# A helical minibinder against a GIY-YIG domain

The starting design was a 94-residue minibinder that laid its third helix across a GIY-YIG domain-containing protein from candidate phyla bacteria, while its first helix leaned on a target loop. All structures and outcomes described here came from computational prediction, and none from experiment.

Target sequence: MRYVYILQSEQTGRYYIGQSAHPEKRLEEHNSGKTISTRSRGPWKIVLQQGYQTDKEARLTEIRLKKLKRRDIIAKMISEGVISLRGHGV

Starting design: SLEALMRAFEARFDRFREIVEEGLALGYSDRGLARLREALARHDGTREETESLPPELRPRLEEIRTDFRSDVENEILLVEEERERRFLAALEAQ

In silico complex, binder last:
Amino acid sequence: MRYVYILQSEQTGRYYIGQSAHPEKRLEEHNSGKTISTRSRGPWKIVLQQGYQTDKEARLTEIRLKKLKRRDIIAKMISEGVISLRGHGV
Amino acid sequence: SLEALMRAFEARFDRFREIVEEGLALGYSDRGLARLREALARHDGTREETESLPPELRPRLEEIRTDFRSDVENEILLVEEERERRFLAALEAQ
Repeated sequence: MRYVYILQSEQTGRYYIGQSAHPEKRLEEHNSGKTISTRSRGPWKIVLQQGYQTDKEARLTEIRLKKLKRRDIIAKMISEGVISLRGHGV
Repeated sequence: SLEALMRAFEARFDRFREIVEEGLALGYSDRGLARLREALARHDGTREETESLPPELRPRLEEIRTDFRSDVENEILLVEEERERRFLAALEAQ
């Protein structure tokens, strides 16, 4: 089971989009300053996560989220509690 | 030994992180972005090696690769966003 997860910086409001089998472990690593992309921008919190059956599904979703570049759409997903990308088969 | 293989793999990714640090030190420049993309390409080059190493290591190897890829991709997004913001601001100043 792979999770696509979204972190939000409590300091800046910026998003981080990742995938992991263990999102809570990754959150702890991000908040400890061990990761370049999240260092100095903490604290972070998980604002959304969603499980996928295969690595391919999780990776495709991660790619599509990163390509959206639409904070308003991400915020709506967070408020609804699901990652729902437009199109058939979502 | 399995430990030695893991340490070698981890050390390689430490070197890839050095490339990322160098790219970030170049700010939002074309060279900085190119260094970040180079780090990503080097990580991708470990895919076949991961498949050839003992299966016991594979979950941890894939974790390392996935975490690194995610981190660098997020950095590239941030750099690209700032470059676009600066470009638009420069156009408005003309």

In the middle of helix 3, the binder's Ser70 and Asn74 hydrogen-bonded to the backbone of a target strand at Ile17. Around them, acidic side chains paired with basic target residues, including Arg26, Arg59 and Lys66. From helix 1, Arg17, Val20 and Glu21 gathered around target Ile36. Below, residues belong to the binder unless assigned to the target, and each mutant was made from and compared with the incumbent, the best design up to that point.

## The central turns of helix 3

Ser70→Tyr ranked lower than the starting design. The serine had hydrogen-bonded to target Tyr16 and the backbone of target Ile17. Tyrosine lay against target Gln19 and Arg59 instead, and the binder adopted a different pose, suggesting that the ring did not fit the space beside the strand.

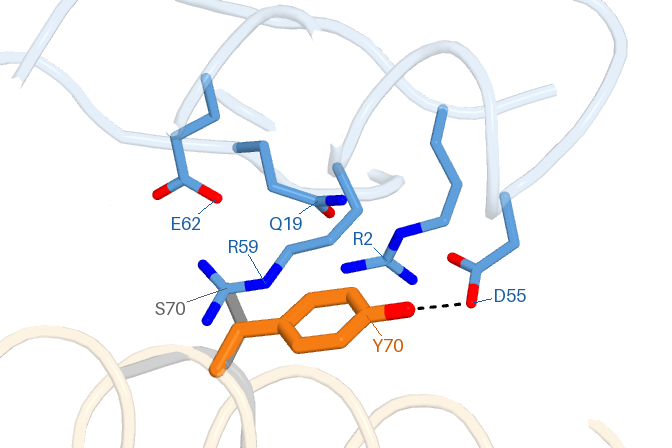
Ser70→Tyr, with the old binder laid onto the new pose, showing the old side chain in gray, the new one in orange and target residues, including Gln19, Arg59 and Glu62, in blue. The close-ups each come from a single predicted structure, whose polar contacts are dashed; the text goes by what most predictions agree on, which may be fewer bonds.

Glu73→Gln was predicted to impair binding severely. The glutamate had formed salt bridges with target Arg59 and Lys66, despite lying near target Glu62. With glutamine, the binder could not be placed reliably. Because the amide keeps roughly the same shape, the negative charge was probably what mattered.

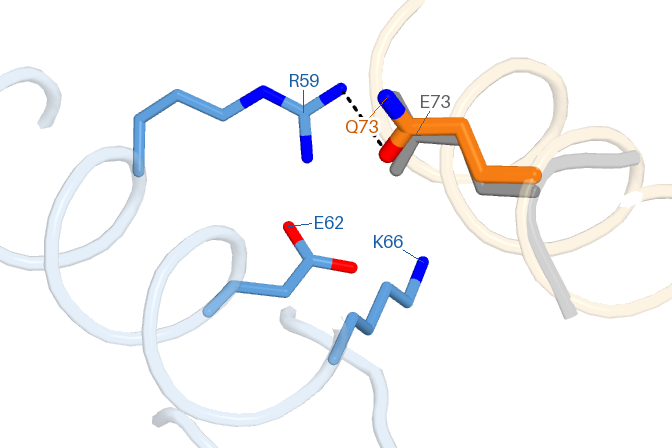
Glu73→Gln beside target Arg59, Glu62 and Lys66.

Glu75→Gln ranked higher and became the incumbent. Glutamine stayed against target Ser37 but gave up a hydrogen bond to that residue's backbone and a salt bridge with target Arg41, which now touched Leu78. A neutral amide may have been cheaper to withdraw from water here, since a salt bridge does not always repay the cost of partly burying a charge.

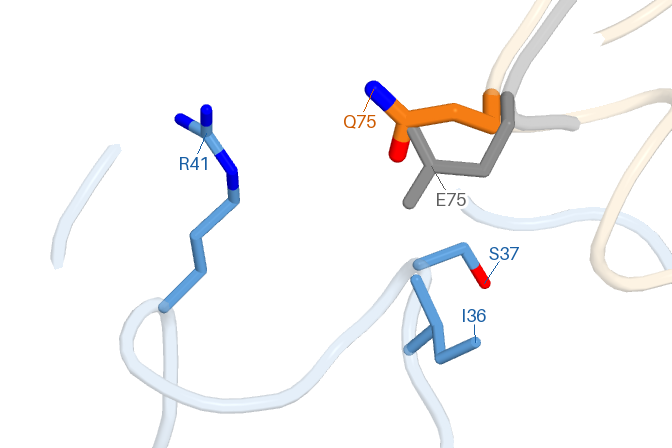
Glu75→Gln with target Ile36, Ser37 and Arg41.

Leu78→His was superior by the score and was carried forward with Gln75. Leucine had rested against target Arg14 and Arg41. Histidine kept the former contact and added a hydrogen bond to the backbone of target Tyr15. The gain plausibly came from a ring that could both cover surface and satisfy a polar group on the strand.

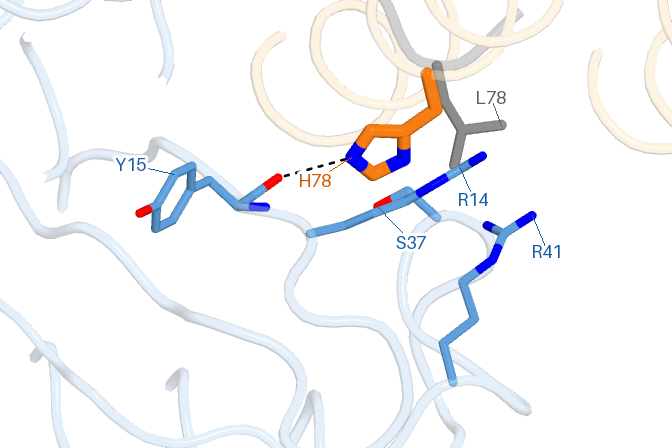
Leu78→His among target Arg14, Tyr15, Ser37 and Arg41.

## The target's Ile36 loop and the strand around Gly18

Val20→Ala left the ranking essentially unchanged and was not kept. Valine on helix 1 had sat against target Ile36, whereas alanine scarcely reached it, and Arg17 also lost its contact with that residue. Close packing at this spot was apparently dispensable.

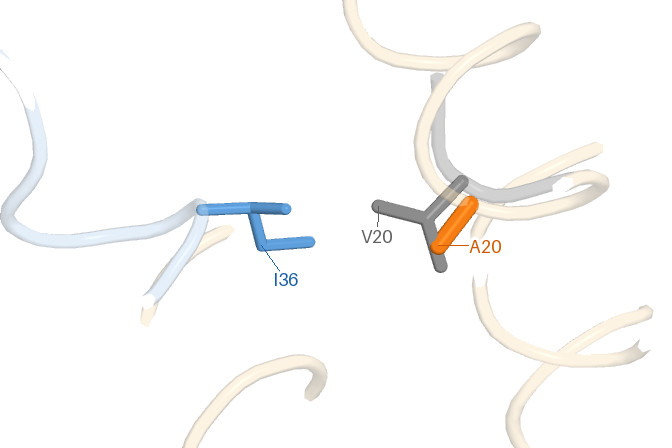
Val20→Ala next to target Ile36.

Ser70→Asp was predicted to improve binding and joined the incumbent. In the preceding design, serine had hydrogen-bonded to the target's Tyr16, Glu62 and Ile17 backbone. Aspartate instead nestled against target Gly18, bonded to the backbone of target Gln19 and formed a salt bridge with target Lys66. It also brought a negative charge close to target Glu62, but Arg69 now paired with that glutamate, perhaps easing the repulsion. A short acid seemed well suited to the room left by a glycine, with a lysine within reach.

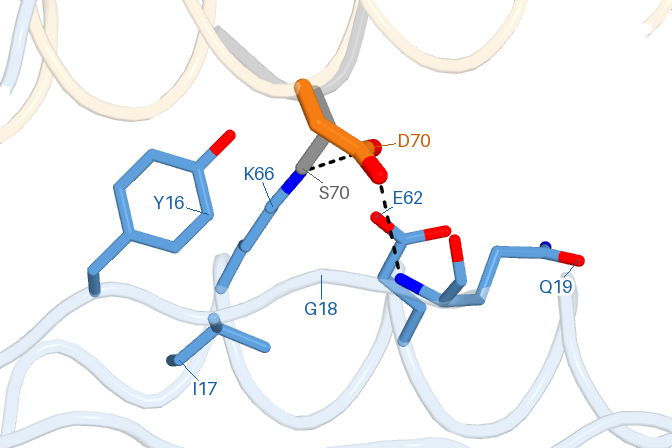
Ser70→Asp with target Tyr16, Ile17, Gly18, Gln19, Glu62 and Lys66.

The mutant Arg69→Asn/Glu80→Asp ranked about level with the incumbent, which stayed in place. Arginine had lain against target Arg59 and paired with target Glu62, while asparagine only grazed target Arg59 and Lys66. Further along helix 3, Asp80 preserved the salt bridge to target Lys69, and on helix 1 Leu24 slipped off target Ile36. Unless the replacements offset each other, neither longer side chain was essential.

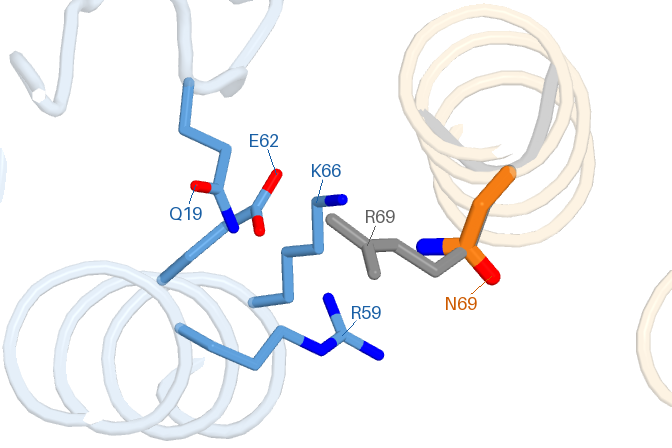
Arg69→Asn near target Gln19, Arg59, Glu62 and Lys66.

Val20→Tyr was far inferior by the score. Tyrosine still touched target Ile36, but Arg17 no longer did, and Glu21 lost its salt bridge with target Arg39. His78 also traded its bond to the backbone of target Tyr15 for one to target Arg14. Since alanine had been tolerated, the likely trouble was excess bulk that shifted the binder against the loop.

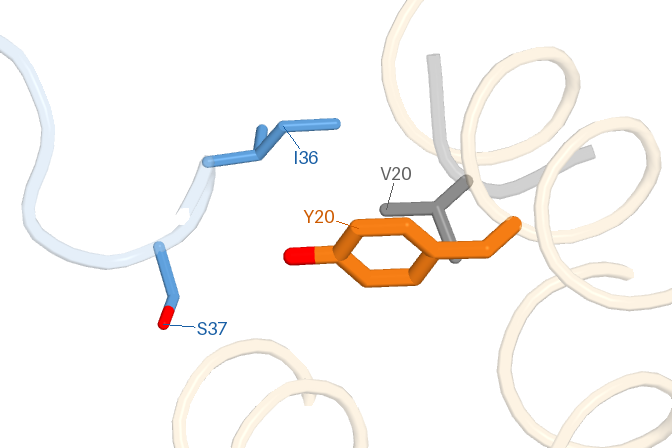
Val20→Tyr beside target Ile36 and Ser37.

Asp70→Glu ranked far lower. The longer acid retained the contacts with target Gly18 and Gln19 and reached target Tyr5, Tyr16 and Arg26, but it no longer paired with target Lys66. Arg69 moved near that like-charged lysine, Asp67 stopped resting on target Arg26, and Leu24 left target Ile36. The extra methylene may have bought its new contacts by disturbing the surrounding fit.

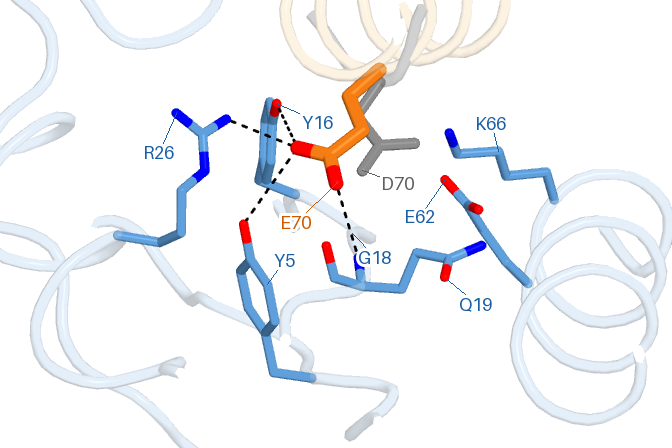
Asp70→Glu among target Tyr5, Tyr16, Gly18, Gln19, Arg26 and Lys66.

## The face of helix 3 between target Lys66 and Thr35

Leu77→Arg was predicted to impair binding greatly. Leucine had lain along target Lys66, and its replacement left no dependable model of the complex. A lysine offers a hydrocarbon stem to a nonpolar neighbour, whereas an arginine beside it would probably be repelled by its charged tip.

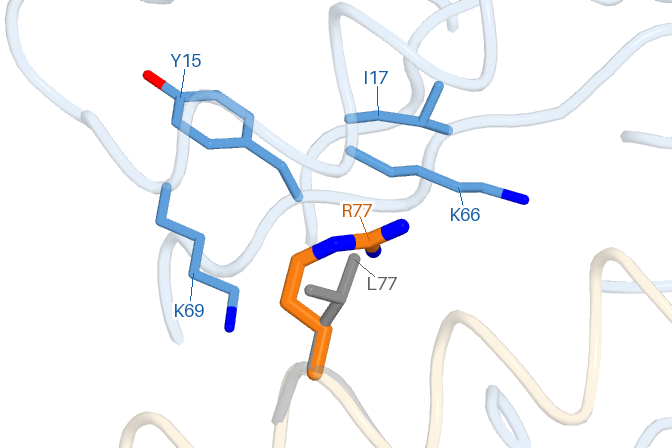
Leu77→Arg laid onto the earlier design's pose, with target Tyr15, Ile17, Lys66 and Lys69.

With Asn74→His/Gln75→Glu, the design ranked much lower. Histidine kept asparagine's contacts with target Tyr16 and Ile17, including the backbone hydrogen bond, and also pressed on target Lys66, where Glu73 lost its packing. Glu75 regained its bond to the backbone of target Ser37, a residue that glutamine had by then only brushed. His78 switched its hydrogen bond from target Tyr15 to target Arg14, and Leu24 came away from target Ile36. Crowding at position 74 and reversal of the earlier gain at 75 could both have contributed, but their shares could not be separated.

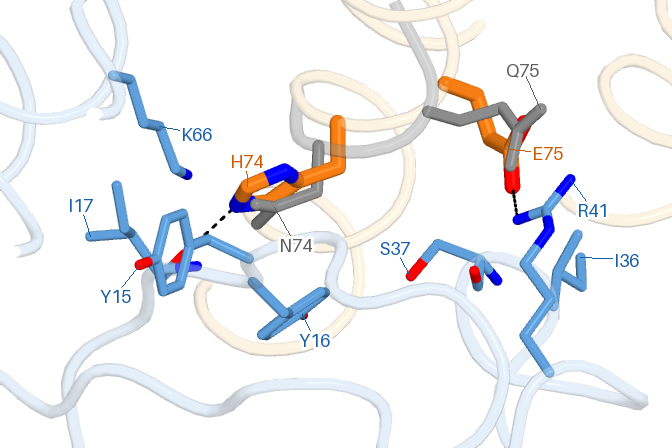
Asn74→His/Gln75→Glu with target Tyr16, Ile17, Ser37, Arg41 and Lys66.

By the score, Asp71→Lys was greatly inferior. Aspartate had sat against target Thr35, with a backbone-mediated hydrogen bond to target Tyr16, and the lysine mutant found no convincing placement. A long, positive side chain presumably suited neither the available space nor the nearby target Arg26.

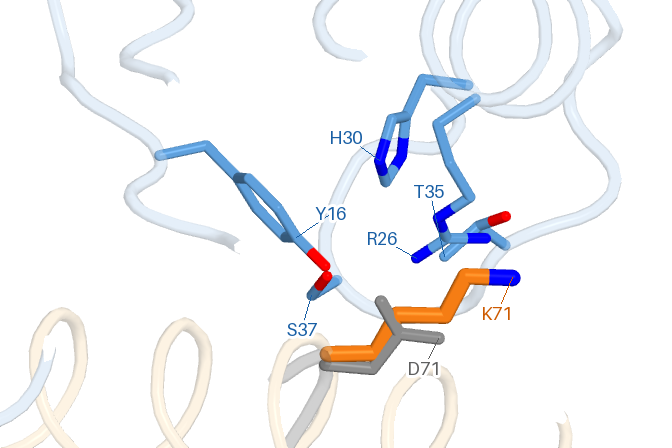
Asp71→Lys laid onto the earlier design's pose, with target Tyr16, Arg26, His30 and Thr35.

## The flanks of the interface

Arg69→Lys ranked lower. The new lysine kept the salt bridge to target Glu62, but it lost arginine's contact with target Arg59 and approached the positive charge of target Lys66. Glu73 also drew away from target Glu62 and lost its salt bridge with target Arg59. Even a replacement that conserved charge thus appeared able to unsettle an important neighbour.

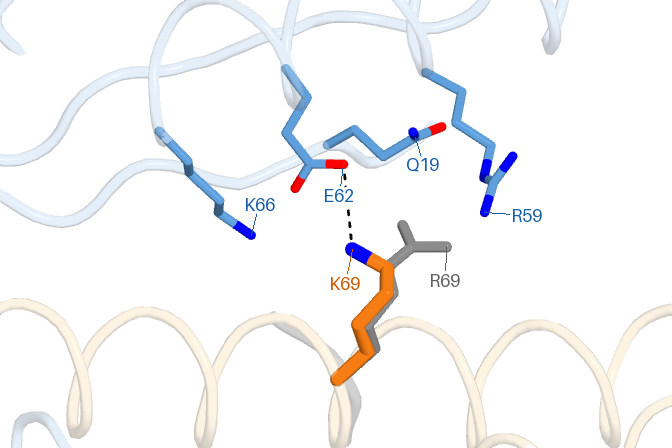
Binder Arg69→Lys near target Gln19, Arg59, Glu62 and Lys66.

Arg17→Phe, on helix 1, was predicted to impair binding sharply. Arginine had leaned on target Ile36, and with phenylalanine the binder's position became uncertain. The contacts did not explain this, because the same contact had vanished without penalty in the Val20→Ala mutant.

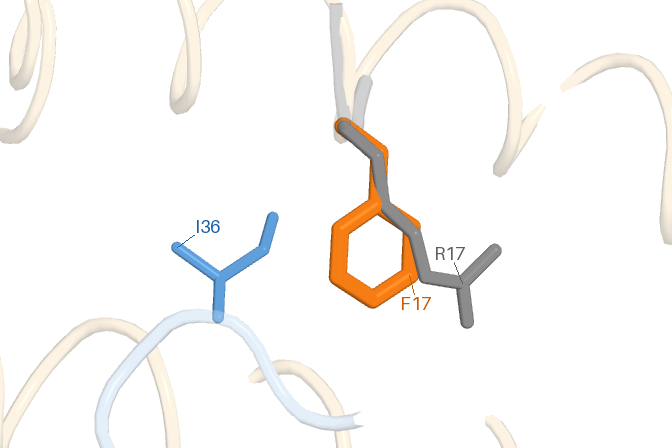
Arg17→Phe laid onto the earlier design's pose, beside target Ile36.

Thr66→Lys was inferior to the incumbent by the score. Threonine on helix 3 had rested on target Gln19, whereas lysine reached out to pair with target Asp55 and came near the like-charged target Arg2. Glu63 and Glu81 gained salt bridges with target Arg2 and Arg14, respectively, while Arg69 lost its own with target Glu62 and Arg17 left target Ile36. The new ion pairs, possibly weakened by exposure to water, seemingly did not make up for the losses.

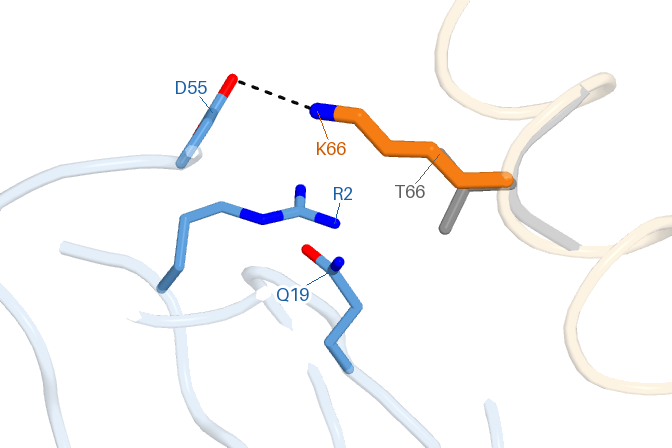
Binder Thr66→Lys with target Arg2, Gln19 and Asp55.

Arg69→Phe ranked far below the incumbent. The ring made only glancing contact with target Arg59 and Lys66 and could not replace the salt bridge to target Glu62. Glu73 again parted from target Arg59 and Glu62. That change had accompanied lysine at position 69 but not the tolerated asparagine, so preserving the placement of Glu73 may have mattered more than the charge at 69. A nonpolar ring amid charged groups perhaps added to the penalty.

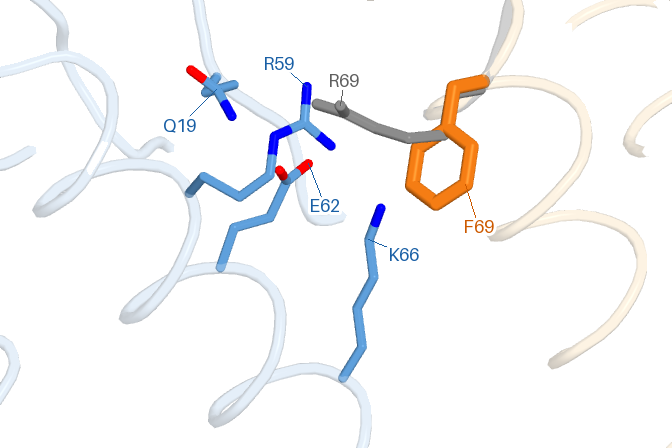
Arg69→Phe near target Gln19, Arg59, Glu62 and Lys66.

## Along the target loop from Thr35 to Arg39

Asp71→His was predicted to impair binding heavily. Where aspartate had fitted against target Tyr16 and Thr35, histidine yielded no trustworthy pose. Histidine and lysine are both larger than aspartate and both lack its negative charge, so size, charge or both could have been responsible.

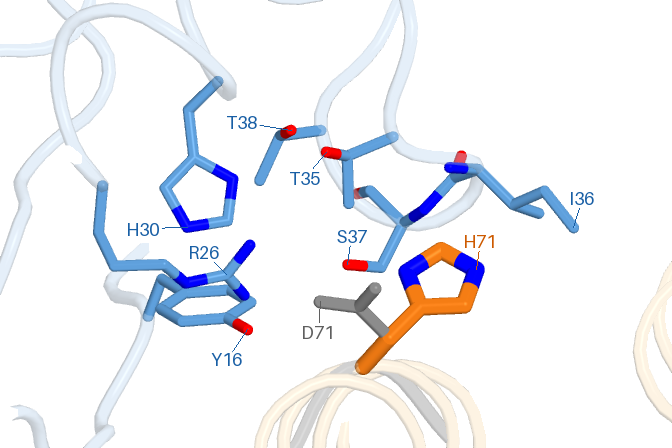
Asp71→His laid onto the earlier design's pose, with target Tyr16, Arg26, His30, Thr35 and Ser37.

Leu24→Ile/Val79→Met ranked higher, and both replacements were kept. Leucine on helix 1 had packed against target Ile36, whereas isoleucine only skimmed target Ile36 and Arg39. Position 79 on helix 3 made no lasting target contact with either side chain. Elsewhere, His78 settled against target Arg14 and Glu21 lost touch with target Ile36. These changes offered no clear explanation, and neither replacement could be credited alone.

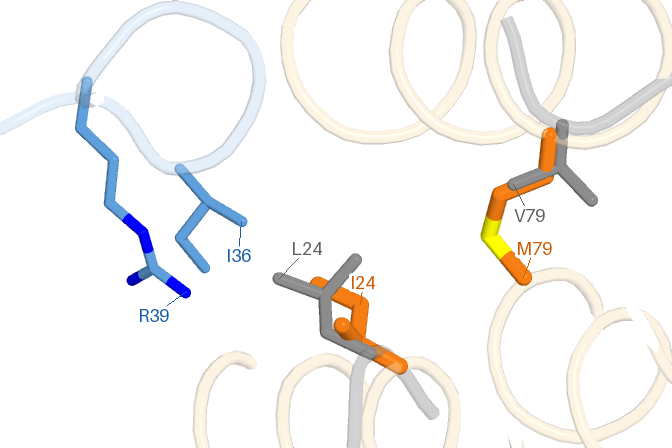
Leu24→Ile/Val79→Met with target Ile36 and Arg39.

## The interface as a whole

That mutant was the best design overall, carrying Leu24→Ile/Ser70→Asp/Glu75→Gln/Leu78→His/Val79→Met. It ranked far higher than the starting design, and its interface was predicted with confidence.

Final design: SLEALMRAFEARFDRFREIVEEGIALGYSDRGLARLREALARHDGTREETESLPPELRPRLEEIRTDFRDDVENQILHMEEERERRFLAALEAQ

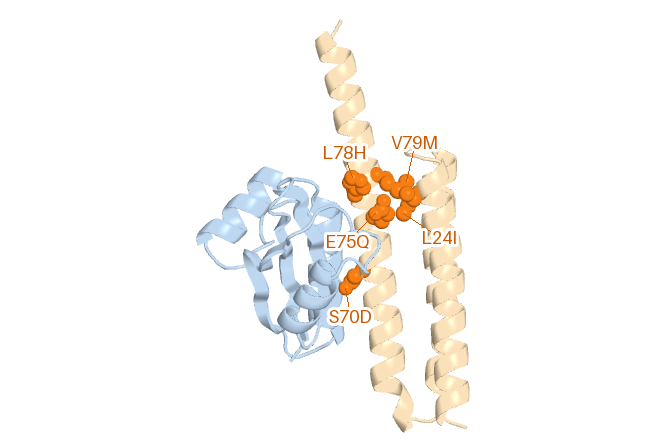
The whole final complex, with the target in pale blue, the binder in pale orange and the side chains that differ from the start as orange spheres.

The predictions favored a helix presenting well-placed acids to this largely basic surface: Asp70 against target Gly18 and Gln19, Asp71 at the target loop from Thr35 to Ser37, and Glu73 between target Arg59 and Lys66. Around them, they favored nonpolar Leu77 along target Lys66, neutral Gln75 beside the loop and a polar histidine ring at 78 near target Arg14. The best design also retained Asn74 on the strand backbone, compact Thr66, and arginines at 17 and 69, while Ile24 and Met79 were supported only as a pair.

The predictions disfavored aromatic rings at 17, 20, 69 and 70, positive side chains at 66, 71 and 77, and removal of the acid at 71 or 73. Matching charge alone was not enough, as glutamate at 70 and lysine at 69 showed: the preferred side chains also had a length and shape that appeared to leave their neighbours' key contacts intact.